The target was the bacterial endoribonuclease YoeB.

Target sequence: MTWKIEFSRNTLKDAKKLKSAKLDGNLKELLNILKSNPYEPPYEKLSGNLKGYYSRRINIKHRLVYRVDDNNKTIKILSVWSHYE

Starting minibinder sequence: SKRAKKLKKEALIFLDDYAKDNPDDDDVVAYYRKKARSKLFLRIAKVILRRSPDGSPEVLIQKAFVTATLLPDDEDAVTDAQVESVVSIMLPPP

In silico complex, binder last:
């Protein structure tokens, strides 16, 4: 089973930052995991203002933040440059 | 193909609209304009349109830009297999 991945307009800015930081390979690998199974650990369920969102580490400083739409088998990427310290 | 060239034109319009809404992001707009004008973008667009012929232009444009970002910067080093592989991350086969 393969999931679709969708991006927002604001994701374009984040993706450029990841490319400049040479983390585009890490992002590619993480997106491959998500398209196969967005519920494959490890991940973090977010709370508060981001309740209903998930996060996975890209590296020690940056996280991919996303939402899962089971009905459409779609992963909606909110951010690929979130700091989580 | 006509559809891929149309998507390229729509991508440039998308960036003009983005620039109007995001006046502080000149570097982002310049980066993606270069991508949209490249021959590689047409190669990406053809693959995306084959996998999602009925997709909305804005969705497909965003996938094309992210795909271009995940590929090597030297477009002459990019193989068709690499394009297919990266597009498949975002668009499953039909």
């Amino acid at each position: 089973m393969t999931w679709k991945i969708e991006f927002s307009r604001n994701t374009l800015k984040d993706a450029k930052k990841l490319k400049s930081a040479k983390l585009d390979g890490n992002l590619k690998e993480l997106l491959n995991i998500l398209k196969s199974n967005p519920y494959e650990p490890p991940y973090e369920k977010l709370s508060g203002n981001l309740k209903g969102y998930y996060s996975r580490r890209i590296n020690i400083k940056h996280r991919l933040v996303y939402r899962v739409d089971d009905n459409n088998k779609t992963i909606k990427i909110l951010s690929v440059w979130s700091h989580y310290e | 193909s006509k559809r891929a060239k149309k998507l390229k034109k729509e991508a440039l319009i998308f960036l003009d609209d983005y620039a109007k809404d995001n006046p502080d992001d000149d570097d982002v707009v310049a980066y993606y304009r270069k991508k949209a004008r490249s021959k590689l973008f047409l190669r990406i667009a053809k693959v995306i349109l084959r996998r999602s012929p009925d997709g909305s232009p804005e969705v497909l444009i965003q996938k094309a830009f992210v795909t271009a970002t995940l590929l090597p910067d030297d477009e002459d080093a990019v193989t068709d297999a690499q394009v297919e592989s990266v597009v498949s991350i975002m668009l499953p086969p039909p």

All structures and binding effects described here were computed, and none was measured.

The first variant carried Y18L, in helix 1 of the binder, where the tyrosine only grazed target R9 and K13. Predicted affinity was essentially unchanged, and the starting design remained the incumbent, the best design so far. The leucine made no consistent contact with the target, which suggests that the aromatic ring had contributed little in this setting.

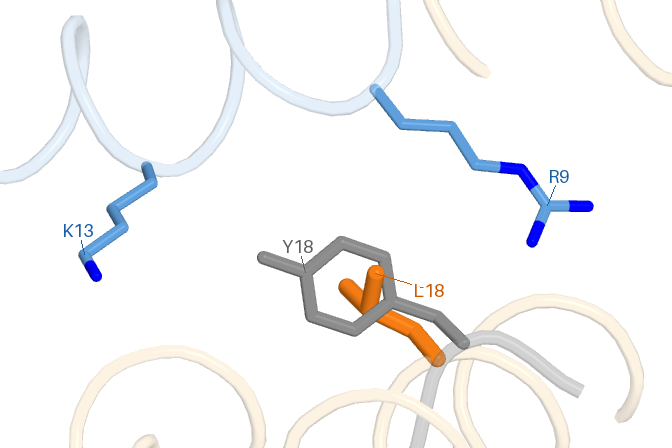
Y18L beside target R9 and K13, with the old side chain in gray, the new one in orange and target residues in blue. Throughout, dashed lines are the polar contacts of just the one model drawn; some don't hold up in repeat predictions, and the text doesn't count them.

Y32E changed a helix 2 tyrosine that lay against target L12 and hydrogen bonded to its backbone. Predicted affinity decreased sharply, and the change was dropped. The complex could no longer be modelled with confidence. Glutamate has neither a ring to cover a leucine nor a hydroxyl to donate to a backbone carbonyl, so it probably failed at both of the tyrosine's jobs.

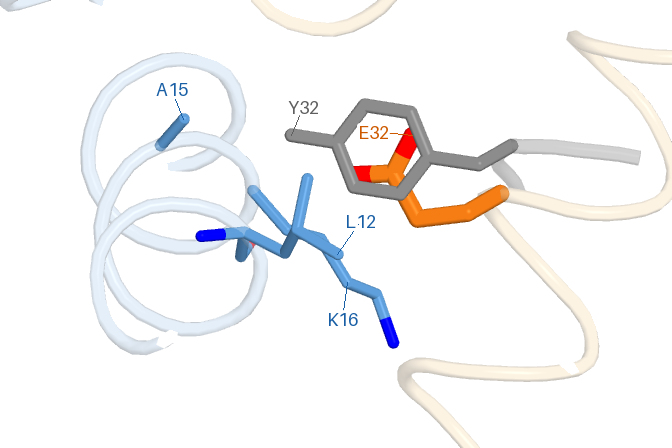
Y32E with target L12, A15 and K16.

In helix 4, T69Y replaced a threonine that rested on target A15 and K19 and formed a hydrogen bond to K19 through its own backbone. The result was a large decrease in predicted affinity, so threonine stayed. No reliable binding arrangement emerged. Where the binder's main chain comes this close to the target, there may be no room for an aromatic ring.

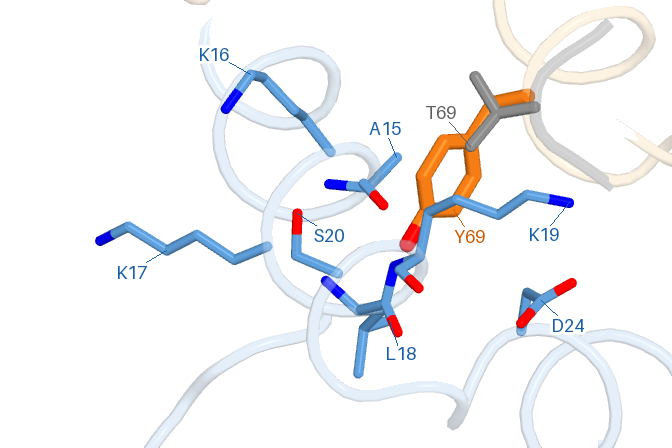
T69Y laid onto the incumbent's pose, among target A15, K16, L18, K19 and D24.

T69W+P92W altered the same threonine together with a proline in the binder's tail that touched target T2 and K4. Predicted affinity again decreased greatly, and neither change was kept. The binder's placement was too uncertain for contacts to be read. Crowding at position 69 would account for both this result and the previous one, although the second tryptophan may have added a penalty of its own.

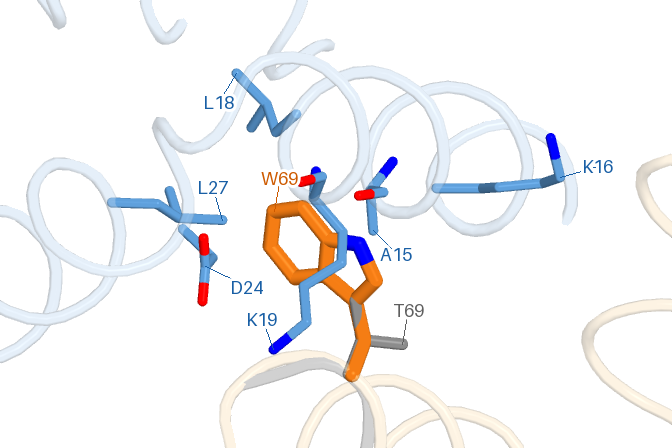
T69W superimposed on the incumbent's pose, near target A15, L18, K19, D24 and L27.

Q62L changed a helix 4 glutamine that made only glancing contact with target F7, S8, R9 and L12. Predicted affinity increased, and this variant became the incumbent. The leucine settled against target F7, S8 and L12, while binder V28 lost its contact with target K16. The likely gain was closer nonpolar packing, since a leucine can shield the neighbouring phenylalanine and leucine from water without burying a polar group.

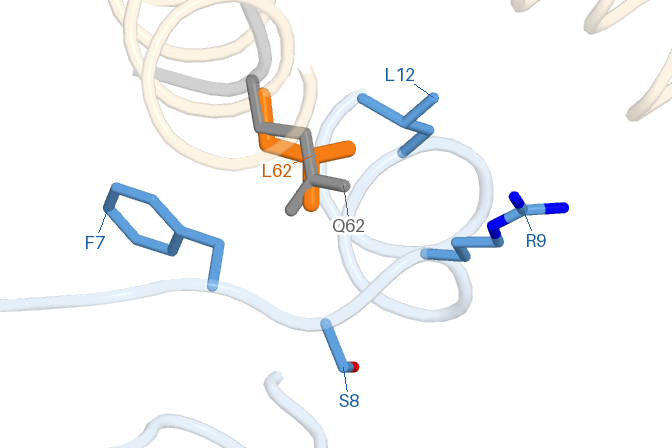
Q62L facing target F7, S8, R9 and L12.

P72D+S88D introduced two acidic residues. The binder's loop proline had brushed target K19, and its helix 5 serine had used its backbone to hydrogen bond with target K35. Predicted affinity held about level, leaving the incumbent in place. Both aspartates behaved much like the residues they replaced, and binder P93 gained a contact with target T2. Neither formed a salt bridge, so merely placing an acid near a lysine appeared insufficient.

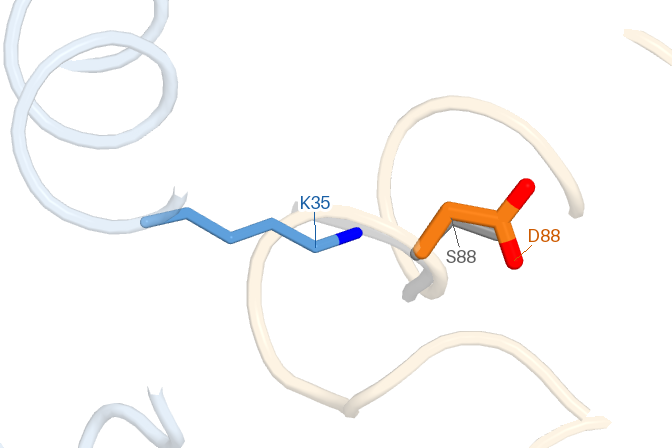
S88D next to target K35.

The next variant was S52D+I89L. The binder's loop serine had no regular partner, whereas its helix 5 isoleucine lay against target K28, L31 and N32. The pair increased predicted affinity and was carried forward with Q62L. The leucine kept the same partners, and the aspartate made no lasting contact in this model. Elsewhere, binder V28 now met target L12, and binder L91 met target K4. The different branching of leucine may have fitted the target helix better, or the added negative charge may have suited a lysine-rich surface, but the two effects were not separated.

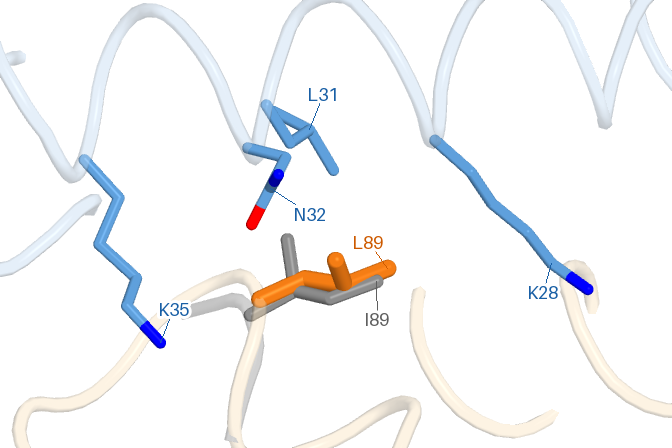
I89L alongside target K28, L31, N32 and K35.

V28K placed a lysine in helix 2, where the valine sat against target L12 and K13. A steep decrease in predicted affinity followed, and valine was retained. The modelling gave no dependable complex. A long, positively charged side chain probably disturbed the compact contact with target L12 and was repelled by the nearby target lysines.

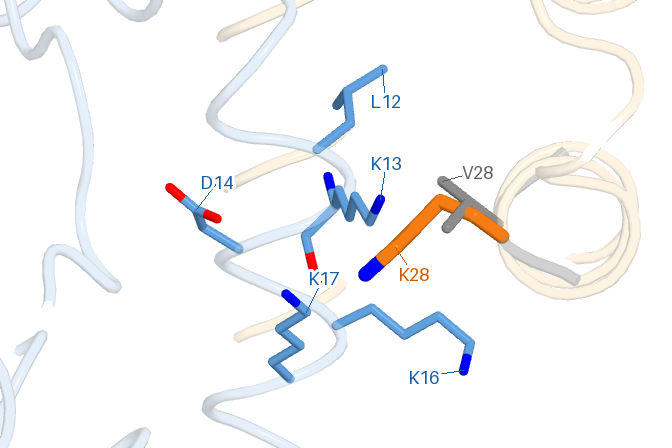
V28K laid onto the incumbent's pose, with target L12, K13, D14, K16 and K17.

K63F exchanged a helix 4 lysine that leaned on target F7. There was no appreciable change in predicted affinity, and the incumbent stood. The phenylalanine lay instead along target K4, I5 and E6, in a strand, and binder P92 gained a contact with target T2. The ring seems to have traded one patch of contact for another of similar worth.

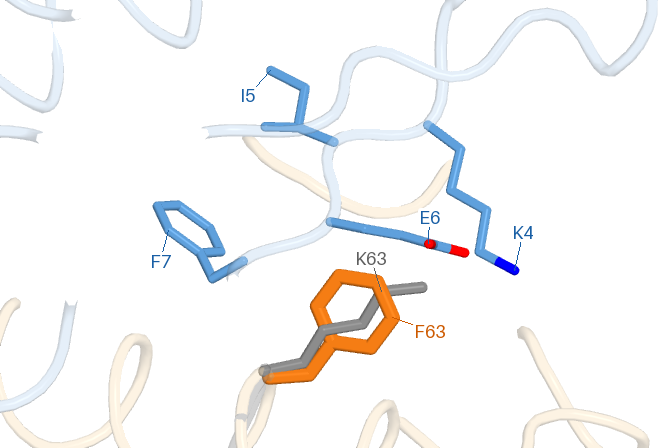
K63F beside target K4, I5, E6 and F7.

D27I+L71F changed a helix 2 aspartate that formed a salt bridge with target K16, and a loop leucine whose backbone hydrogen bonded to target K19. Predicted affinity decreased markedly, and the pair was set aside. No trustworthy structure of the complex was obtained. Removing the charge partner of target K16 is a plausible cause, but the bulkier phenylalanine could also have displaced the binder's loop.

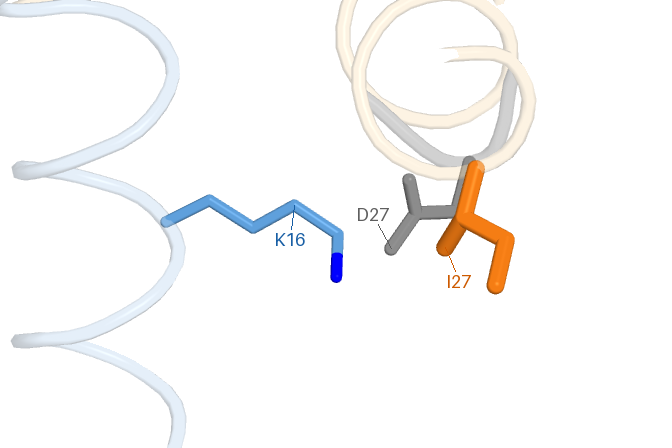
D27I overlaid on the incumbent's pose, opposite target K16.

K63N returned to the binder lysine that rested on target F7. This time predicted affinity increased, and the asparagine joined the incumbent. It only skimmed target I5, E6 and F7, while binder P92 gained a contact with target T2. These contacts do not explain the gain, particularly as the tail contact had also appeared with K63F. A short, neutral, polar side chain may be easier to accommodate beside the target strand than either lysine or phenylalanine.

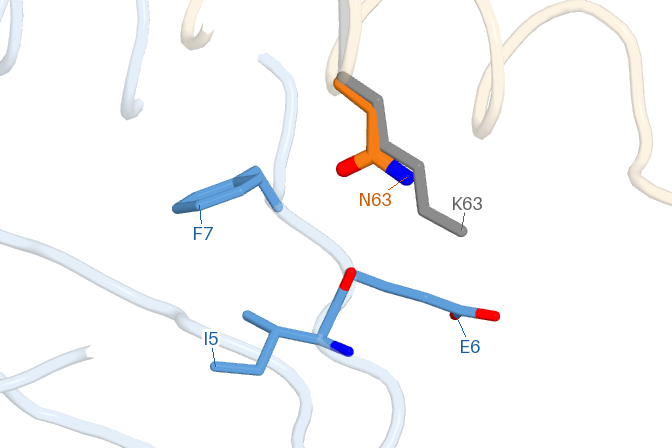
K63N near target I5, E6 and F7.

P72W+L89W put tryptophans in place of the loop proline that grazed target K19 and the leucine that covered target K28, L31 and N32. Predicted affinity decreased, so the incumbent was kept. Binder W72 remained marginal, and W89 held on only to target K28. Other contacts rearranged: binder D52 reached target K4, for example, but binder V28 left target L12 and binder L70 left target D24. The indole at position 89 was probably too large for the leucine's seat, although that change was not tested alone.

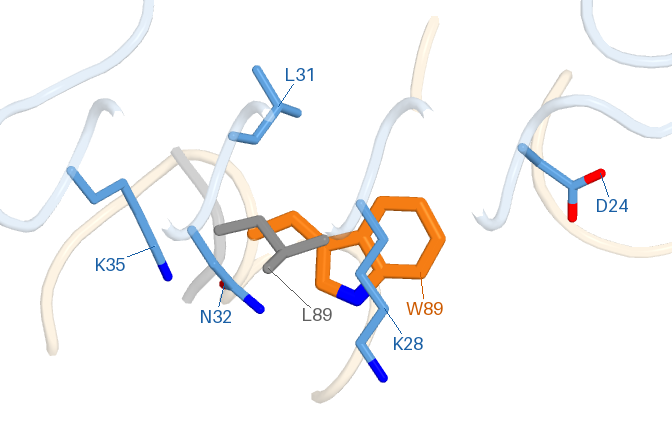
L89W with target D24, K28, L31, N32 and K35.

L62Q+P72D restored glutamine where leucine now contacted target F7, S8, R9 and L12, and again replaced the proline near target K19. Predicted affinity stayed about the same, and the variant was not adopted. The aspartate found no steady partner. The glutamine, however, hydrogen bonded to the backbone of target F7 and R9, and binder N63 bonded to that of target I5, while binder Y18 and V28 lost touch with target L12. Polar bonds may thus have compensated for lost packing. The earlier advantage of leucine seems to have depended on its surroundings, since the original glutamine had made no such bonds.

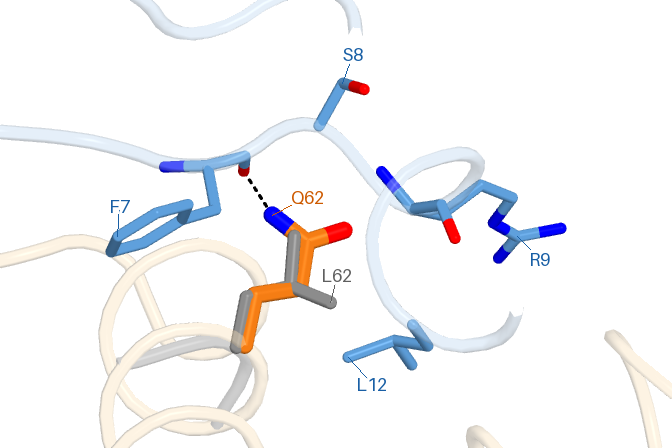
L62Q facing target F7, S8, R9 and L12.

F65V+L70S shortened two side chains in helix 4. The phenylalanine had covered target L12, and the leucine had lain against target D24 and K28, with a hydrogen bond from its backbone to K28. Predicted affinity decreased by a wide margin, and both changes were discarded. The binder shifted on the target, the valine scarcely reached L12, and the serine kept only the backbone bond. The salt bridge from binder D27 to target K16 was among the further losses. Together, the two larger nonpolar residues probably helped to hold the whole interface in register.

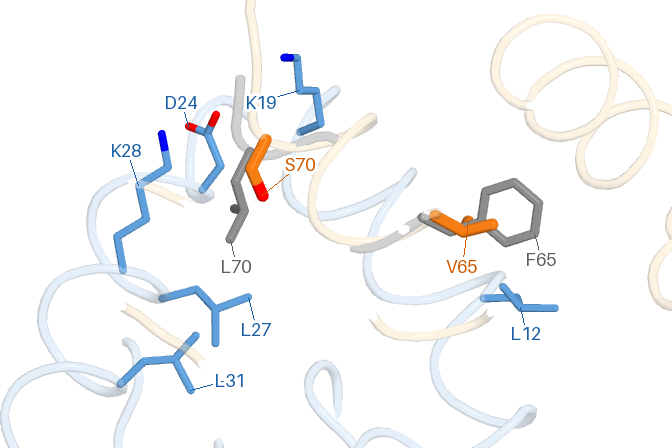
F65V+L70S with target L12, K19, D24, L27, K28 and L31.

D73N removed the charge from a binder loop aspartate that formed a salt bridge with target K19. Predicted affinity was little affected, and the incumbent kept its aspartate. The asparagine made only slight contact with the lysine. This ion pair was apparently worth little, as is common where water competes for both charges.

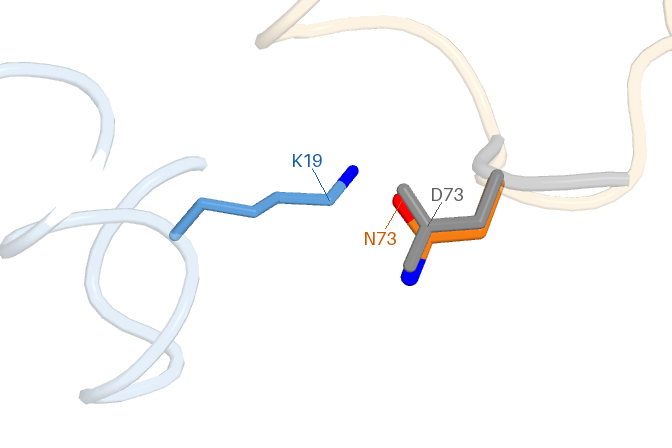
D73N next to target K19.

L70Y+D73I changed that same aspartate along with the binder leucine lying on target D24 and K28. The decrease in predicted affinity was large, and the variant went no further. The isoleucine made no regular contact, while the tyrosine touched target A15, K19, D24 and L27 and hydrogen bonded to the backbone of A15. Meanwhile binder L71 lost its bond to target K19, and binder L89 lost target L31 and N32. Since losing the charge at position 73 had been tolerated, the tyrosine may have gained its contacts at its neighbours' expense, though an effect of isoleucine on the loop cannot be excluded.

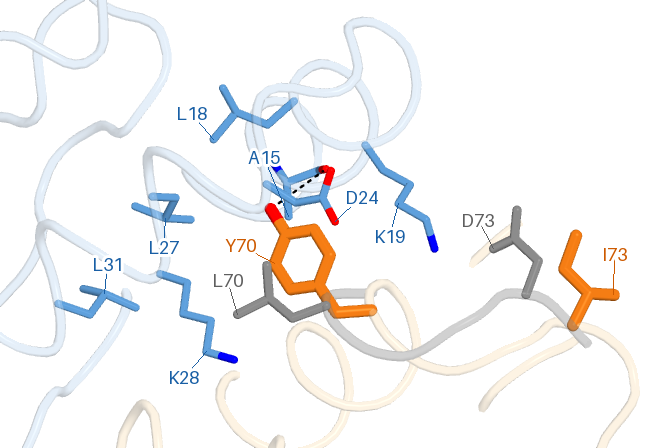
L70Y+D73I among target A15, K19, D24, L27, K28 and L31.

D25E lengthened a binder loop aspartate that both touched target K13 and formed a salt bridge with it. No real difference in predicted affinity resulted, and the incumbent was unchanged. Glutamate preserved both interactions, presumably because the loop and the flexible lysine could absorb an extra methylene group.

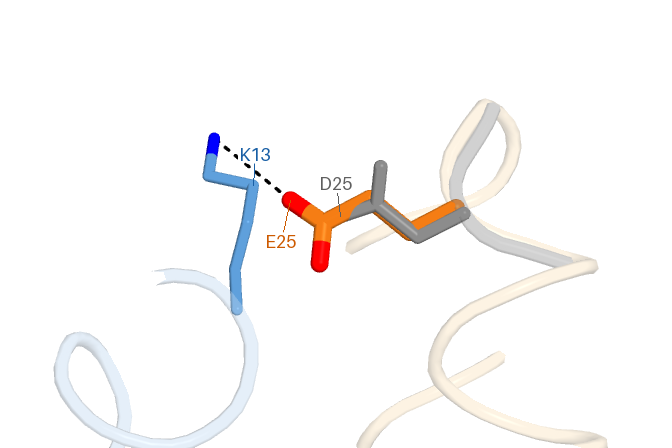
D25E opposite target K13.

M90W replaced a helix 5 methionine that lay on target F7 and shared a main-chain hydrogen bond with target I5. Predicted affinity decreased, and methionine was retained. The tryptophan kept both interactions and added packing against I5, while binder N63 gained hydrogen bonds to the backbone of target I5 and F7. The contacts therefore do not account for the decrease, and strain from fitting the rigid ring is only a possibility.

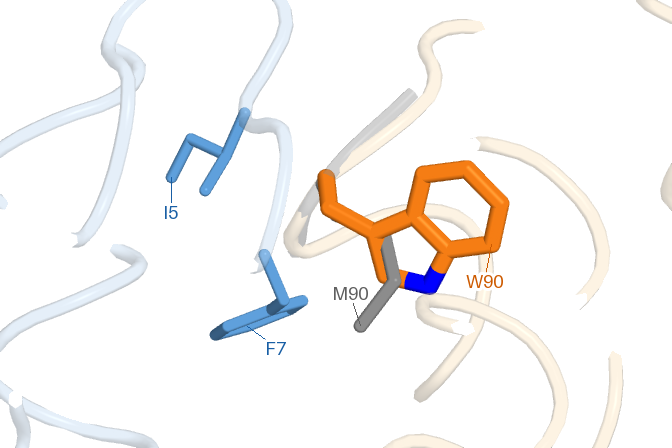
M90W beside target I5 and F7.

E58K reversed the charge of a helix 4 glutamate that lay against target R9 in a salt bridge. Predicted affinity remained comparable to the incumbent's, and the change was not taken up. The lysine had no stable partner, binder F14 lost target R9, and binder Y18 lost target L12. These contacts were seemingly dispensable, perhaps because the lysine could turn toward solvent while binder D21 still paired with the arginine.

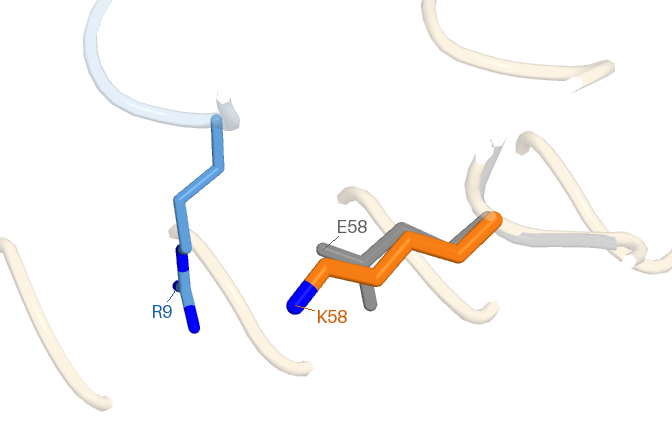
E58K near target R9.

The best design overall was the incumbent established by K63N. It carried S52D+Q62L+K63N+I89L and showed a large increase in predicted affinity over the starting design. Its interface was modelled with confidence and included a salt bridge from binder D52 to target K4.

Final sequence: SKRAKKLKKEALIFLDDYAKDNPDDDDVVAYYRKKARSKLFLRIAKVILRRDPDGSPEVLILNAFVTATLLPDDEDAVTDAQVESVVSLMLPPP

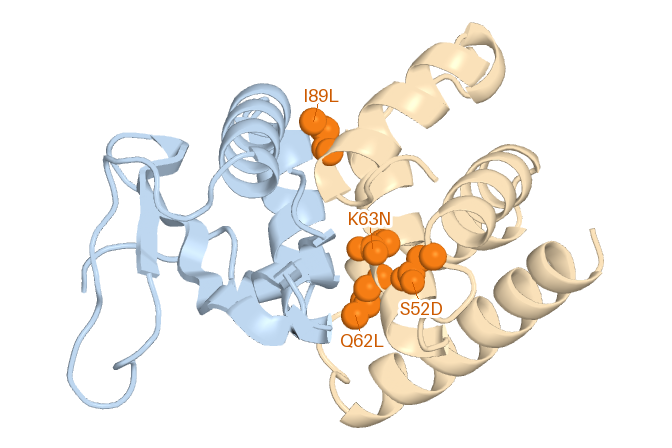
The whole final complex, with the target in pale blue, the binder in pale orange and the side chains of S52D, Q62L, K63N and I89L as orange spheres.

The predictions favored a binder that covered target F7 and L12 with closely fitted, largely nonpolar side chains. In the best design these included binder V28, Y32, L62, F65, V66 and M90, with Y32 also bonding to the target backbone. Single changes supported valine at 28, tyrosine at 32 and methionine at 90. Leucine served at 62, although a hydrogen-bonding glutamine did about as well in one combination, and asparagine was preferred to lysine or phenylalanine at 63. Along the target helices, the predictions favored a small residue such as threonine at binder position 69 and medium aliphatic residues such as leucine at 70 and 89, though the evidence for 65, 70 and 89 came only from paired changes.

Acidic binder residues met the target's basic side chains around this core, with apparently unequal importance. Binder D27, opposite target K16, appeared worth preserving on the evidence of one paired change, position 25 accepted either acid, and the salt bridges from 58 and 73 could each be lost at little predicted cost. The changes to avoid, by these predictions, were lysine at 28, glutamate at 32, joint shrinkage of 65 and 70, and large aromatic rings at 69, 70, 89 or 90. Every variant with such a ring decreased predicted affinity, even when the ring itself made additional contacts.